Designing an antibody Fv against Cas2

The target is Cas2, a CRISPR-associated endoribonuclease from Chloroflexota, or possibly one domain of it. All structures and binding effects here come from computer modelling, and none is measured.

Target sequence: MSDSTLYIIAYDIPNDKRRTKVHKLLCGYGYWTQYSLFECWLTKRHLVELRAKINRLVDASLDTIRLYRVCGACVEQAITIGSPEPREAVTIII

Starting design: VH: QVQLVQSGAEVRKPGASTKVSCKASGYTFDDYGYHWVRQAPGQGLEWMGIIYPYADVTTYAQKLQGRVTMTRDTSTSTVYMELSSLRSEDTAVYYCARGTYIPSNRNFALDYWGQGTLVTVSS VL: QSVLTQPSSVSGTPGQRVTISCSGSSSNSNFYGVNWYQQLPGTAPKLLIYGNNKRPSGVPDRFSGSKSGTSASLAISGLQSEDEADYYCAAWDYRHQVYVFGGGTKLTVL

Backbone model:
């Protein structure tokens, strides 16, 4: 069994092309919850790989990416206010 | 029109490897993850793993770790599943399926499936 | 790792309503949606219900899904002979990054 830890990944990337590439990269590691913020359950191996891939895509002088490790018990205490279902879920209907 | 077309049936000997292809068409290939699911004769569905082509990241079922490799070729919109050190219990129909992510549920819907590829492992 | 438990078989007669249960053993069922797949004999599975209760285009409204706590249910009203198939519930275990299928339920139409 692989151990995964939740990371909240927030980024501020002014350049549109780099931001789009980082967004698509993160879609392989987690899910997009809101503007420039992802929830990613990462094993140690996936975390190392993701950090290396991010480093190759960003401009360290202009871009900021923060990865916040969230304890397992803390995850269940999260509170959501607002709409539970985004419109993107409807696109499965073809 | 969304389609997933898999390579043809295979017969392999124990200890060999098999590599099944799944070609996607009708949509943007690397906007999705691709799951592999197998079904032994008379049995239920068994998830094998997922590949995200754009990120080139894979996650495999723990039971298959070390024997399965999933790869992609973006230029041909194709994903591959290779299973090594084959045993008779690996005889199954192997399916690829497109995973559409549902953010509100933190879930994947496997909304389109390939036709399946029978892999028979016999001496 | 999470397990989804289904009855091995259910049966009904044409026109009746049948239900198929899907029980989870962990909290991941409370956080994640349940999908349902129909597999007709000799064919690939087909997505029948996603996100607990939503139907893809082309799935009749006599198929419906629900979820309460760790339990999910697929209901088929107006049962027809062509509904005879295997039905699987499934969910993504987001914490372990695995897709979990139930054991499957064979529906027999009498």
């Amino acid at each position: 069994m692989s151990d995964s830890t939740l990371y909240i990944i927030a980024y501020d990337i002014p350049n549109d092309k780099r931001r789009t590439k980082v967004h698509k990269l993160l879609c392989g590691y987690g899910y997009w919850t809101q503007y420039s913020l992802f929830e990613c359950w990462l094993t140690k191996r996936h975390l190392v790989e993701l950090r290396a891939k991010i480093n190759r895509l960003v401009d360290a002088s202009l871009d900021t990416i923060r990865l916040y490790r969230v304890c397992g018990a803390c995850v269940e205490q999260a509170i959501t206010i607002g709409s539970p279902e985004p419109r993107e879920a409807v696109t499965i209907i073809i | 029109q969304v389609q997933l077309v898999q390579s043809g049936a295979e017969v392999r000997k124990p200890g060999a490897s098999t590599k099944v292809s799944c070609k996607a068409s009708g949509y943007t290939f690397d906007d999705y993850g691709y799951h592999w699911v197998r079904q032994a004769p008379g049995q239920g569905l068994e998830w094998m793993g997922i590949i995200y082509p754009y990120a080139d990241v894979t996650t495999y079922a723990q039971k298959l770790q070390g024997r399965v490799t999933m790869t992609r070729d973006t230029s041909t919109s194709t994903v591959y599943m290779e299973l090594s050190s084959l045993r008779s219990e690996d005889t199954a129909v192997y399916y690829c399926a497109r995973g559409t992510y549902i953010p509100s549920n933190r879930n994947f819907a496997l909304d389109y499936w390939g036709q399946g590829t029978l892999v028979t492992v016999s001496s | 790792q999470s397990v989804l438990t289904q009855p091995s078989s259910v049966s009904g007669t044409p026109g009746q309503r049948v239900t198929i249960s899907c029980s989870g053993s962990s909290s991941n069922s409370n956080f994640y949606g349940v999908n349902w797949y129909q597999q007709l004999p000799g064919t690939a599975p087909k997505l029948l219900i996603y996100g607990n209760n939503k139907r893809p285009s082309g799935v009749p409204d006599r198929f419906s899904g629900s979820k309460s706590g760790t339990s999910a249910s697929l209901a088929i009203s107006g049962l027809q002979s062509e509904d005879e198939a295997d039905y699987y519930c499934a969910a993504w275990d987001y914490r372990h990054q695995v897709y979990v299928f139930g054991g499957g339920t064979k529906l027999t139409v009498l």

Numbering runs sequentially along each chain. In the starting design, heavy Asp30 and Asp31 form salt bridges with target Lys24, while heavy Tyr52, Tyr54, Ala55 and Val57 lie along the helical stretch from target Lys24 to Tyr29. In CDR-H3, heavy Tyr101 rests on target Tyr31 and heavy Arg106 pairs with target Glu39. Light Tyr94 and Arg95, in CDR-L3, meet target Trp41 on a strand. Each variant is compared with the baseline, the best design so far.

1. Light S27G+Y50F+Y94W+R95Q weakens the modelled interaction. Light Ser27 has no steady contact to lose, but light Tyr50 touches target Ile92, light Tyr94 covers target Tyr31 and Trp41, and light Arg95 pairs with target Glu76. Neutral glutamine cannot keep that salt bridge, though the variant has no reliable placement and no single substitution can be blamed.

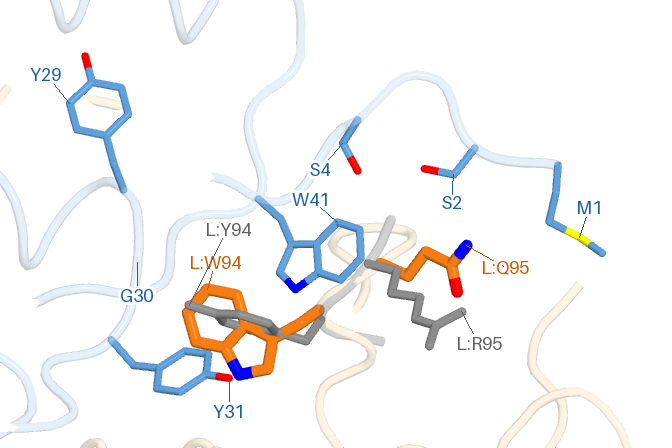
Light R95Q and Y94W near target Tyr31 and Trp41, with old side chains gray, new ones orange and target residues blue. In every panel, a dashed line is a polar contact in that particular model; only those that persist from model to model count as bonds in the text.

2. With heavy Y54E + light P56F, the modelled interaction gets weaker. Heavy Tyr54 lies against target Lys24 and Leu25, whereas light Pro56 makes no lasting contact. Glutamate might suit the lysine but offers leucine little nonpolar surface. The model cannot place this variant confidently, so that remains an inference.

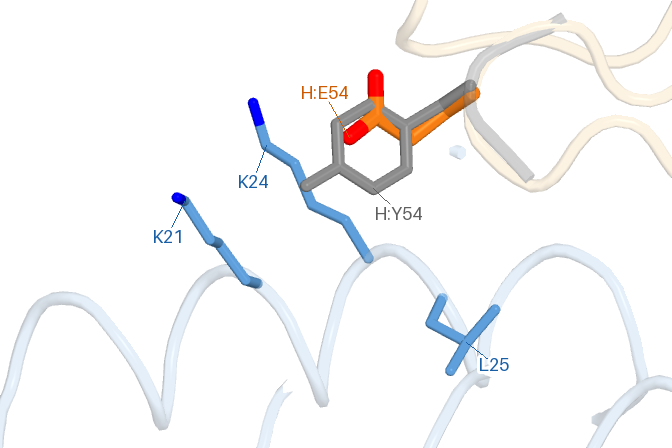
Heavy Y54E beside target Lys21, Lys24 and Leu25.

3. Heavy Y52K+Y101K+P103Y + light Y94R leaves the modelled interaction about level. The binder shifts: both lysines give up most of the tyrosines' packing, and the salt bridges to target Lys24 disappear. Heavy Tyr103 trades proline's contact with target Pro86 for Trp32 and Ile92, while light Arg94 stays on target Trp41. Gains and losses may cancel, and the baseline stays.

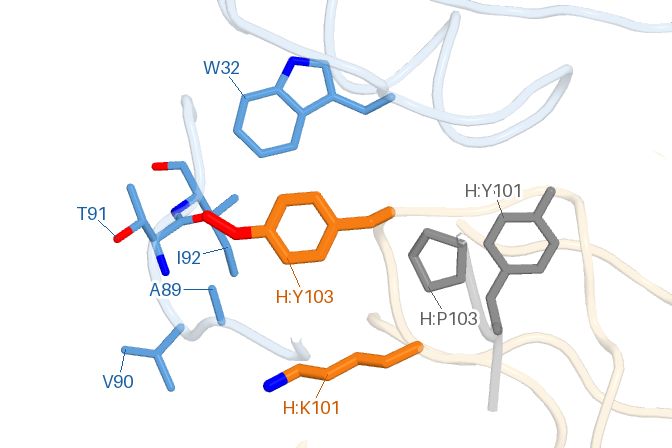
Heavy P103Y and Y101K near target Trp32 and Ile92, with the old binder laid onto the new pose.

4. Light S57W alone gives a weaker modelled interaction. The serine, in CDR-L2, only grazes target Ile94, and the tryptophan variant has no dependable pose. A bulky ring may not fit at this edge.

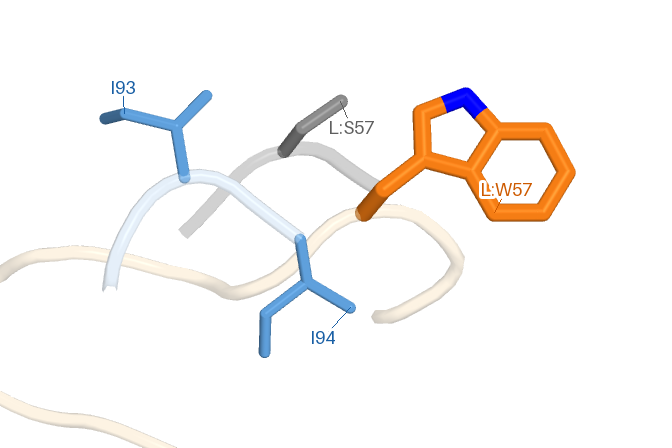
Light S57W beside target Ile93 and Ile94.

5. For heavy Y52T + light Q97T, the modelled interaction weakens. Heavy Tyr52 covers target Cys27 and Gly28, and light Gln97 brushes target Tyr29 and Trp41. Short threonines may fail to reach these surfaces, but the variant's placement is too uncertain to tell.

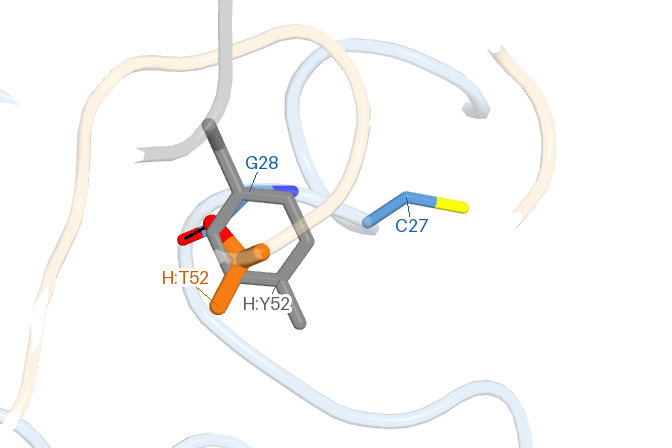
Heavy Y52T beside target Cys27 and Gly28.

6. Heavy R106N strengthens the modelled interaction. The salt bridge to target Glu39 goes, and the smaller, neutral asparagine settles against target Tyr31, which light Tyr94 leaves. These contacts do not readily explain the gain, but they show that a salt bridge can be dispensable. Heavy Asn106 enters the baseline.

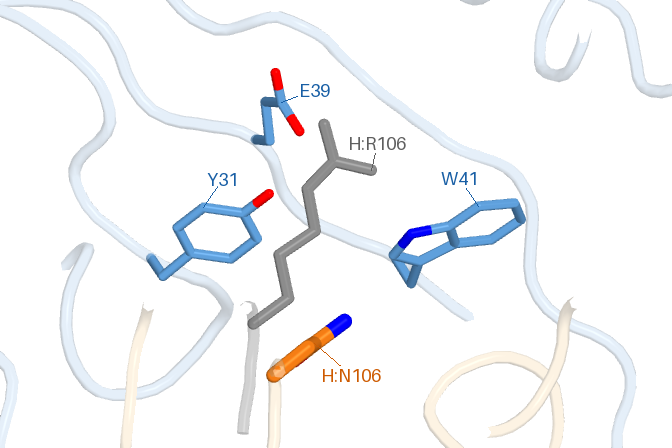
Heavy R106N among target Tyr31, Glu39 and Trp41.

7. Heavy D30Y+Y52R+V57I+Y101W makes the modelled interaction much weaker. In the baseline, heavy Asp30 pairs with target Lys24 and heavy Tyr52 hydrogen-bonds to that residue's backbone, while heavy Val57 and Tyr101 meet target Tyr29 and Tyr31. No trustworthy pose emerges. Removing an acid and adding a base near the lysine may contribute.

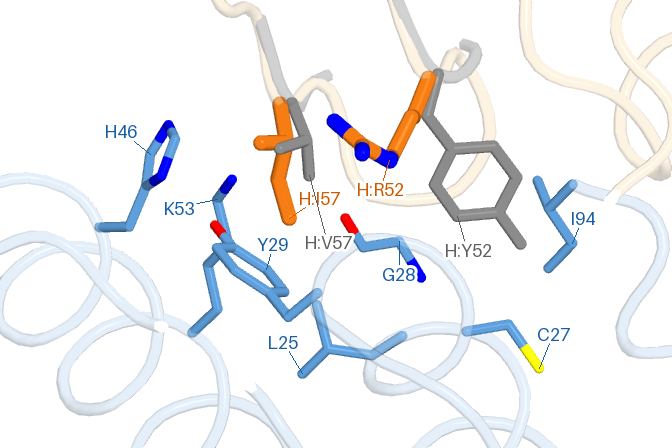
Heavy Y52R and V57I near target Cys27, Gly28 and Tyr29, with the variant laid onto the earlier design's pose.

8. With heavy Y52L+T58I, the modelled interaction is far weaker. Leucine lacks the hydroxyl that heavy Tyr52 offers the backbone of target Lys24. Heavy Thr58 bonds to target Arg45 and His46 through its own backbone, so isoleucine would presumably disturb those bonds only indirectly. The variant's position is unresolved.

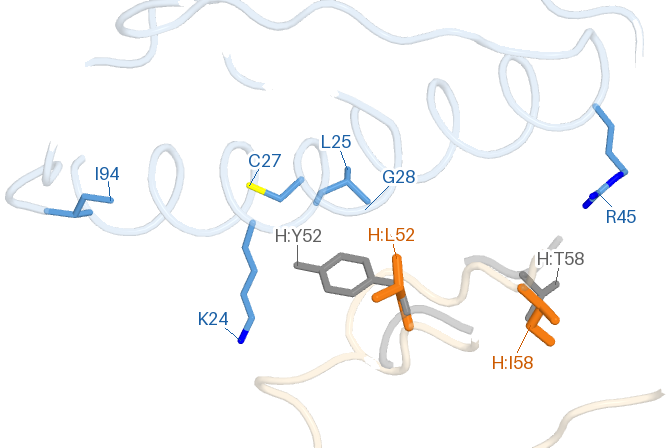
Heavy Y52L and T58I near target Lys24, Cys27, Gly28 and Arg45.

9. Heavy V57Y by itself greatly weakens the modelled interaction. Valine sits against target Tyr29, and with tyrosine the model finds no convincing arrangement. This part of CDR-H2 probably lacks room for a ring.

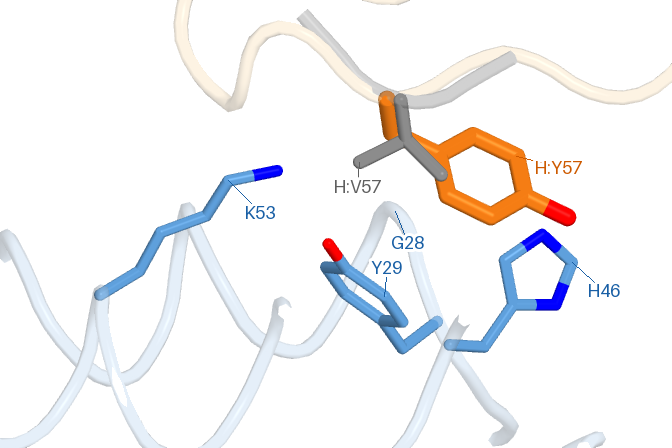
Heavy V57Y near target Gly28, Tyr29, His46 and Lys53.

10. Heavy P103Y+N105V + light Y94R+Q97I yields a stronger modelled interaction. In a shifted pose, heavy Tyr103 keeps proline's contact with target Ile92 and adds His23 and Cys27. Heavy Val105 meets target Tyr31 and Pro86, where asparagine had no steady partner. Light Arg94 stays on target Trp41 and pairs with Glu39, though light Ile97 loses glutamine's hydrogen bond to the Trp41 backbone. Added nonpolar packing and charge pairing plausibly help, and all four substitutions carry forward.

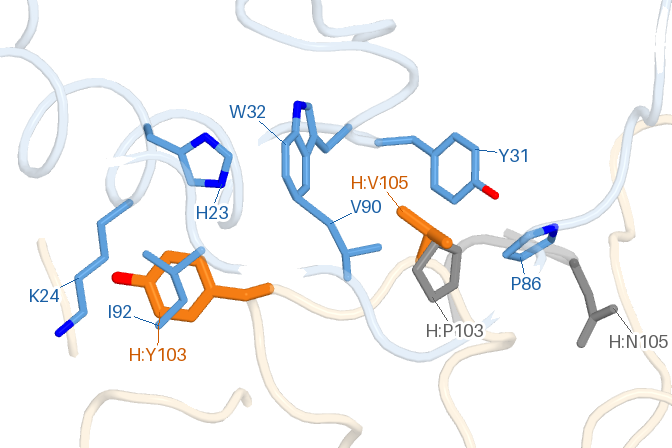
Heavy P103Y and N105V near target His23, Tyr31, Pro86 and Ile92, with the old binder laid onto the new pose.

11. Under heavy Y52Q+V105N, the modelled interaction weakens sharply. Heavy Gln52 still touches target Gly28, while heavy Asn105 exchanges packing on target Pro86 for a hydrogen bond to the Trp32 backbone. The binder moves and loses both salt bridges to target Lys24, which the new bond apparently cannot offset.

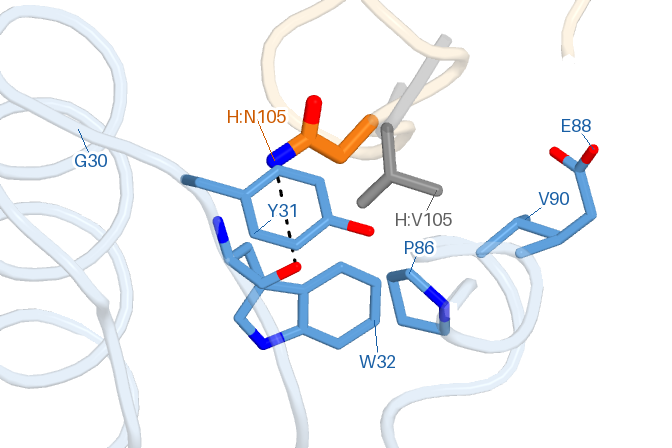
Heavy V105N near target Tyr31, Trp32 and Pro86.

12. Heavy V105I + light R95S produces a much weaker modelled interaction. The larger isoleucine leaves target Tyr31 and Pro86 for Trp32, Thr33 and Arg87. Light Ser95 retains target Trp41 but drops the backbone bond to Ser4. As the pose shifts, heavy Thr58 and Thr59 lose their bonds to the target's Arg45–His46 patch, so even modest changes may be felt far away.

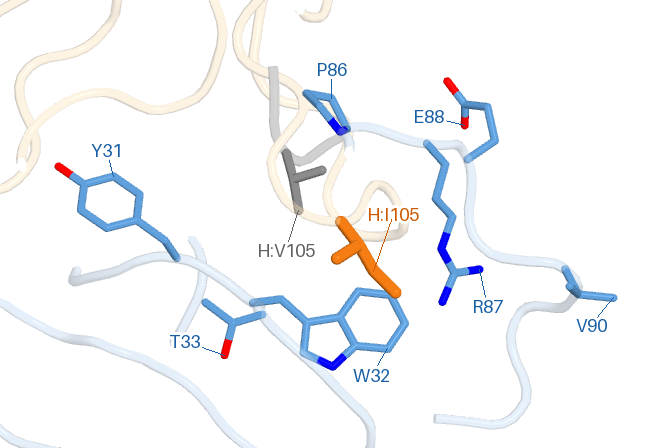
Heavy V105I near target Trp32, Thr33, Pro86 and Arg87.

13. With heavy Y52L+A55S+Y101W + light R95K, the modelled interaction falls off steeply. Heavy Leu52 and Trp101 both gain target Tyr31, but heavy Ser55 bonds to the target Gly28 backbone in place of alanine's link to Lys53. Light Lys95 keeps arginine's charge yet loses target Ser4 and Trp41. The displaced binder also gives up heavy Asp30's salt bridge, and these losses seem to outweigh the new packing.

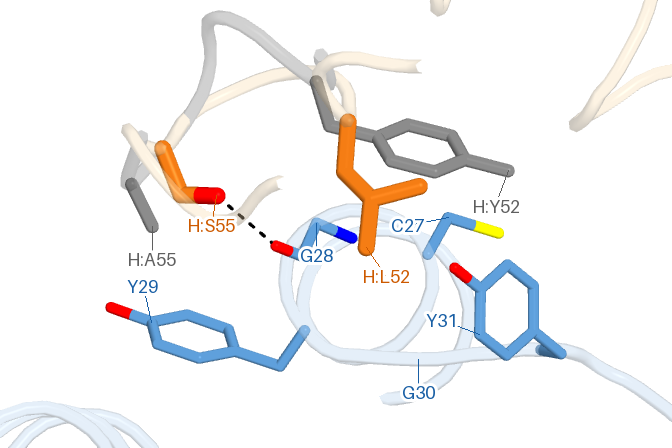
Heavy Y52L and A55S near target Gly28, Tyr29 and Tyr31, with the old binder laid onto the new pose.

14. Heavy N106W weakens the modelled interaction. Asparagine has no steady contact in this baseline, and tryptophan merely skims target Glu85 and Glu88. The ring seems to add bulk without finding a surface to rest on.

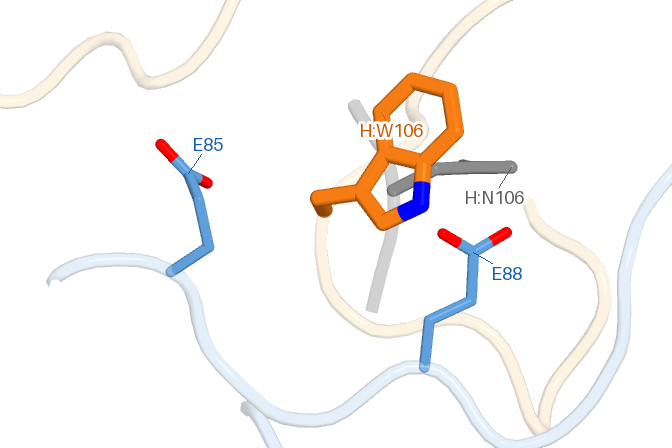
Heavy N106W beside target Glu85 and Glu88.

15. Heavy Y101D+Y103D+S104D + light V98E leaves the modelled interaction far weaker. Of the replaced residues, only heavy Tyr103 has steady partners, target His23, Cys27 and Ile92. No credible pose remains. Likely costs are the lost ring and the placing of acids near a target loop that carries Glu85 and Glu88.

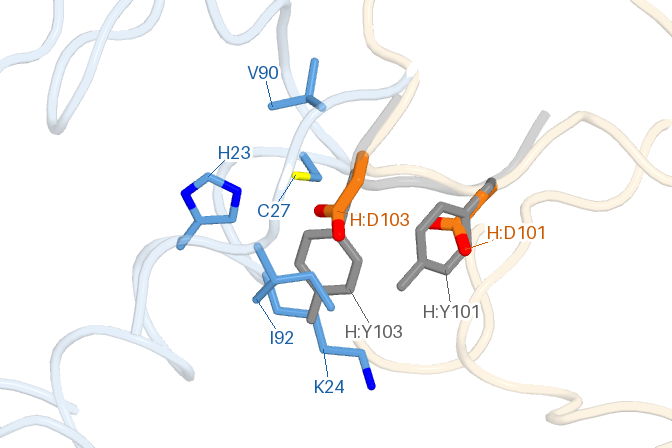
Heavy Y103D and Y101D near target His23, Cys27 and Ile92, with the variant laid onto the earlier design's pose.

16. For heavy Y52K+V105N, the modelled interaction is much weaker. Heavy Lys52 extends from target Gly28 to Tyr29 and Tyr31, while heavy Asn105 keeps target Pro86 but loses Tyr31. The pose shifts, breaking both salt bridges to target Lys24 and heavy Tyr54's contact with target Leu25. Local gains again appear to come at the expense of the helix.

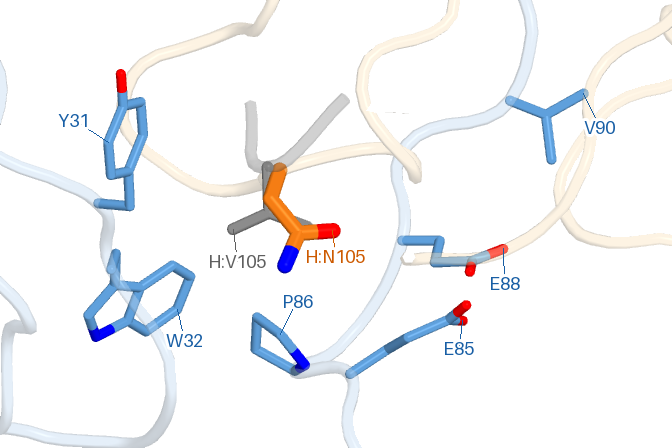
Heavy V105N near target Tyr31, Trp32 and Pro86.

17. Heavy V57A+N106W makes the modelled interaction stronger. Heavy Ala57 keeps target Tyr29 while releasing Gly28, and heavy Trp106 now lies against target Pro86 and Glu88. Light Tyr32 also gains target Pro86, and light Trp92 hydrogen-bonds to target Tyr31. Since N106W alone is unfavorable, the smaller alanine may let the binder settle so that the ring fits. Both substitutions join the baseline.

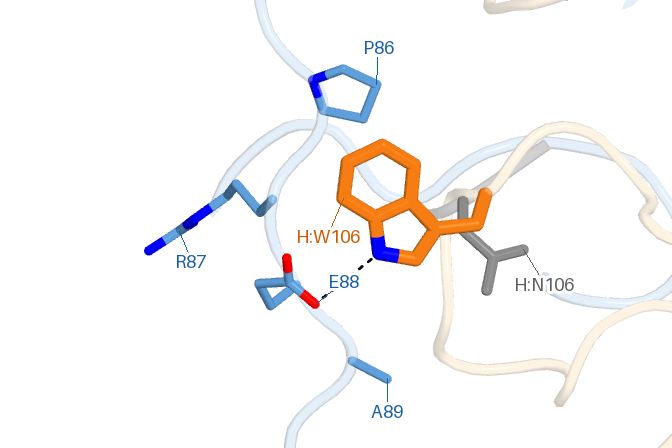
Heavy N106W beside target Pro86, Arg87, Glu88 and Ala89.

18. With heavy Y101E+S104T, the modelled interaction gets much weaker. Both original residues only graze target Ala89. Heavy Thr104 now packs there and bonds to its backbone, while heavy Glu101 remains marginal. However, heavy Val105 loses target Pro86 and light Trp92 loses its bond to target Tyr31. Those losses, or an acid near target Glu88, may account for the drop.

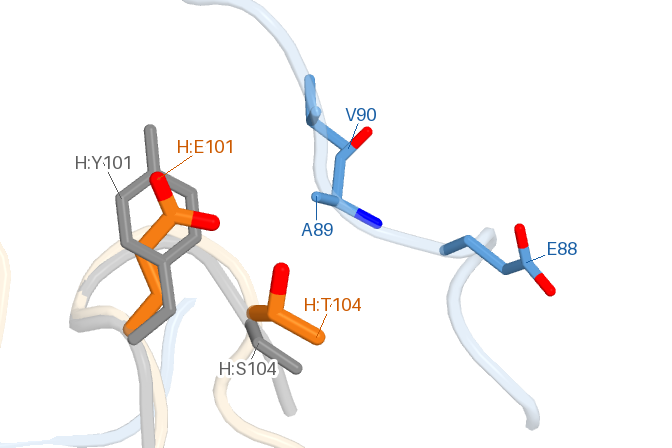
Heavy S104T and Y101E near target Glu88, Ala89 and Val90.

The best design is variant 17, which carries heavy V57A+P103Y+N105V+R106W + light Y94R+Q97I. Its modelled interaction is far stronger than that of the starting design, and its interface is predicted with moderate confidence.

Final design: VH: QVQLVQSGAEVRKPGASTKVSCKASGYTFDDYGYHWVRQAPGQGLEWMGIIYPYADATTYAQKLQGRVTMTRDTSTSTVYMELSSLRSEDTAVYYCARGTYIYSVWNFALDYWGQGTLVTVSS VL: QSVLTQPSSVSGTPGQRVTISCSGSSSNSNFYGVNWYQQLPGTAPKLLIYGNNKRPSGVPDRFSGSKSGTSASLAISGLQSEDEADYYCAAWDRRHIVYVFGGGTKLTVL

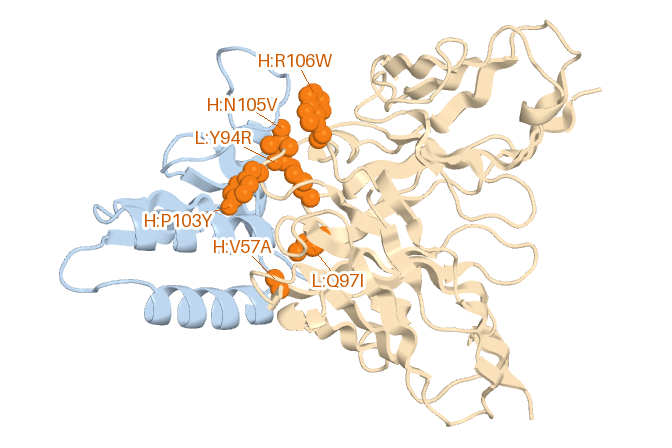
The whole final complex, with the target pale blue, the binder pale orange and side chains that differ from the start as orange spheres.

Along the target's Lys24 helix, the predictions favor acids at heavy 30 and 31 and aromatic rings at heavy 52, 54 and 103. They favor a small residue at heavy 57, against target Tyr29, and intact hydrogen bonds from heavy 58 and 59 to the target's Arg45–His46 patch. Target Pro86 suits compact, nonpolar valine at heavy 105, joined by tryptophan at heavy 106 when heavy 57 is alanine. Around target Tyr31 and Trp41, the favored pattern is packing from light Tyr32, Trp92 and Ile97, with arginines at light 94 and 95 pairing with target Glu39 and Glu76.

The predictions disfavor large rings at heavy or light 57, added acids in CDR-H3, and replacement of heavy Tyr52, heavy Val105 or light Arg95. Apart from the rings, these warnings rest on combined substitutions, so the share of each position remains uncertain.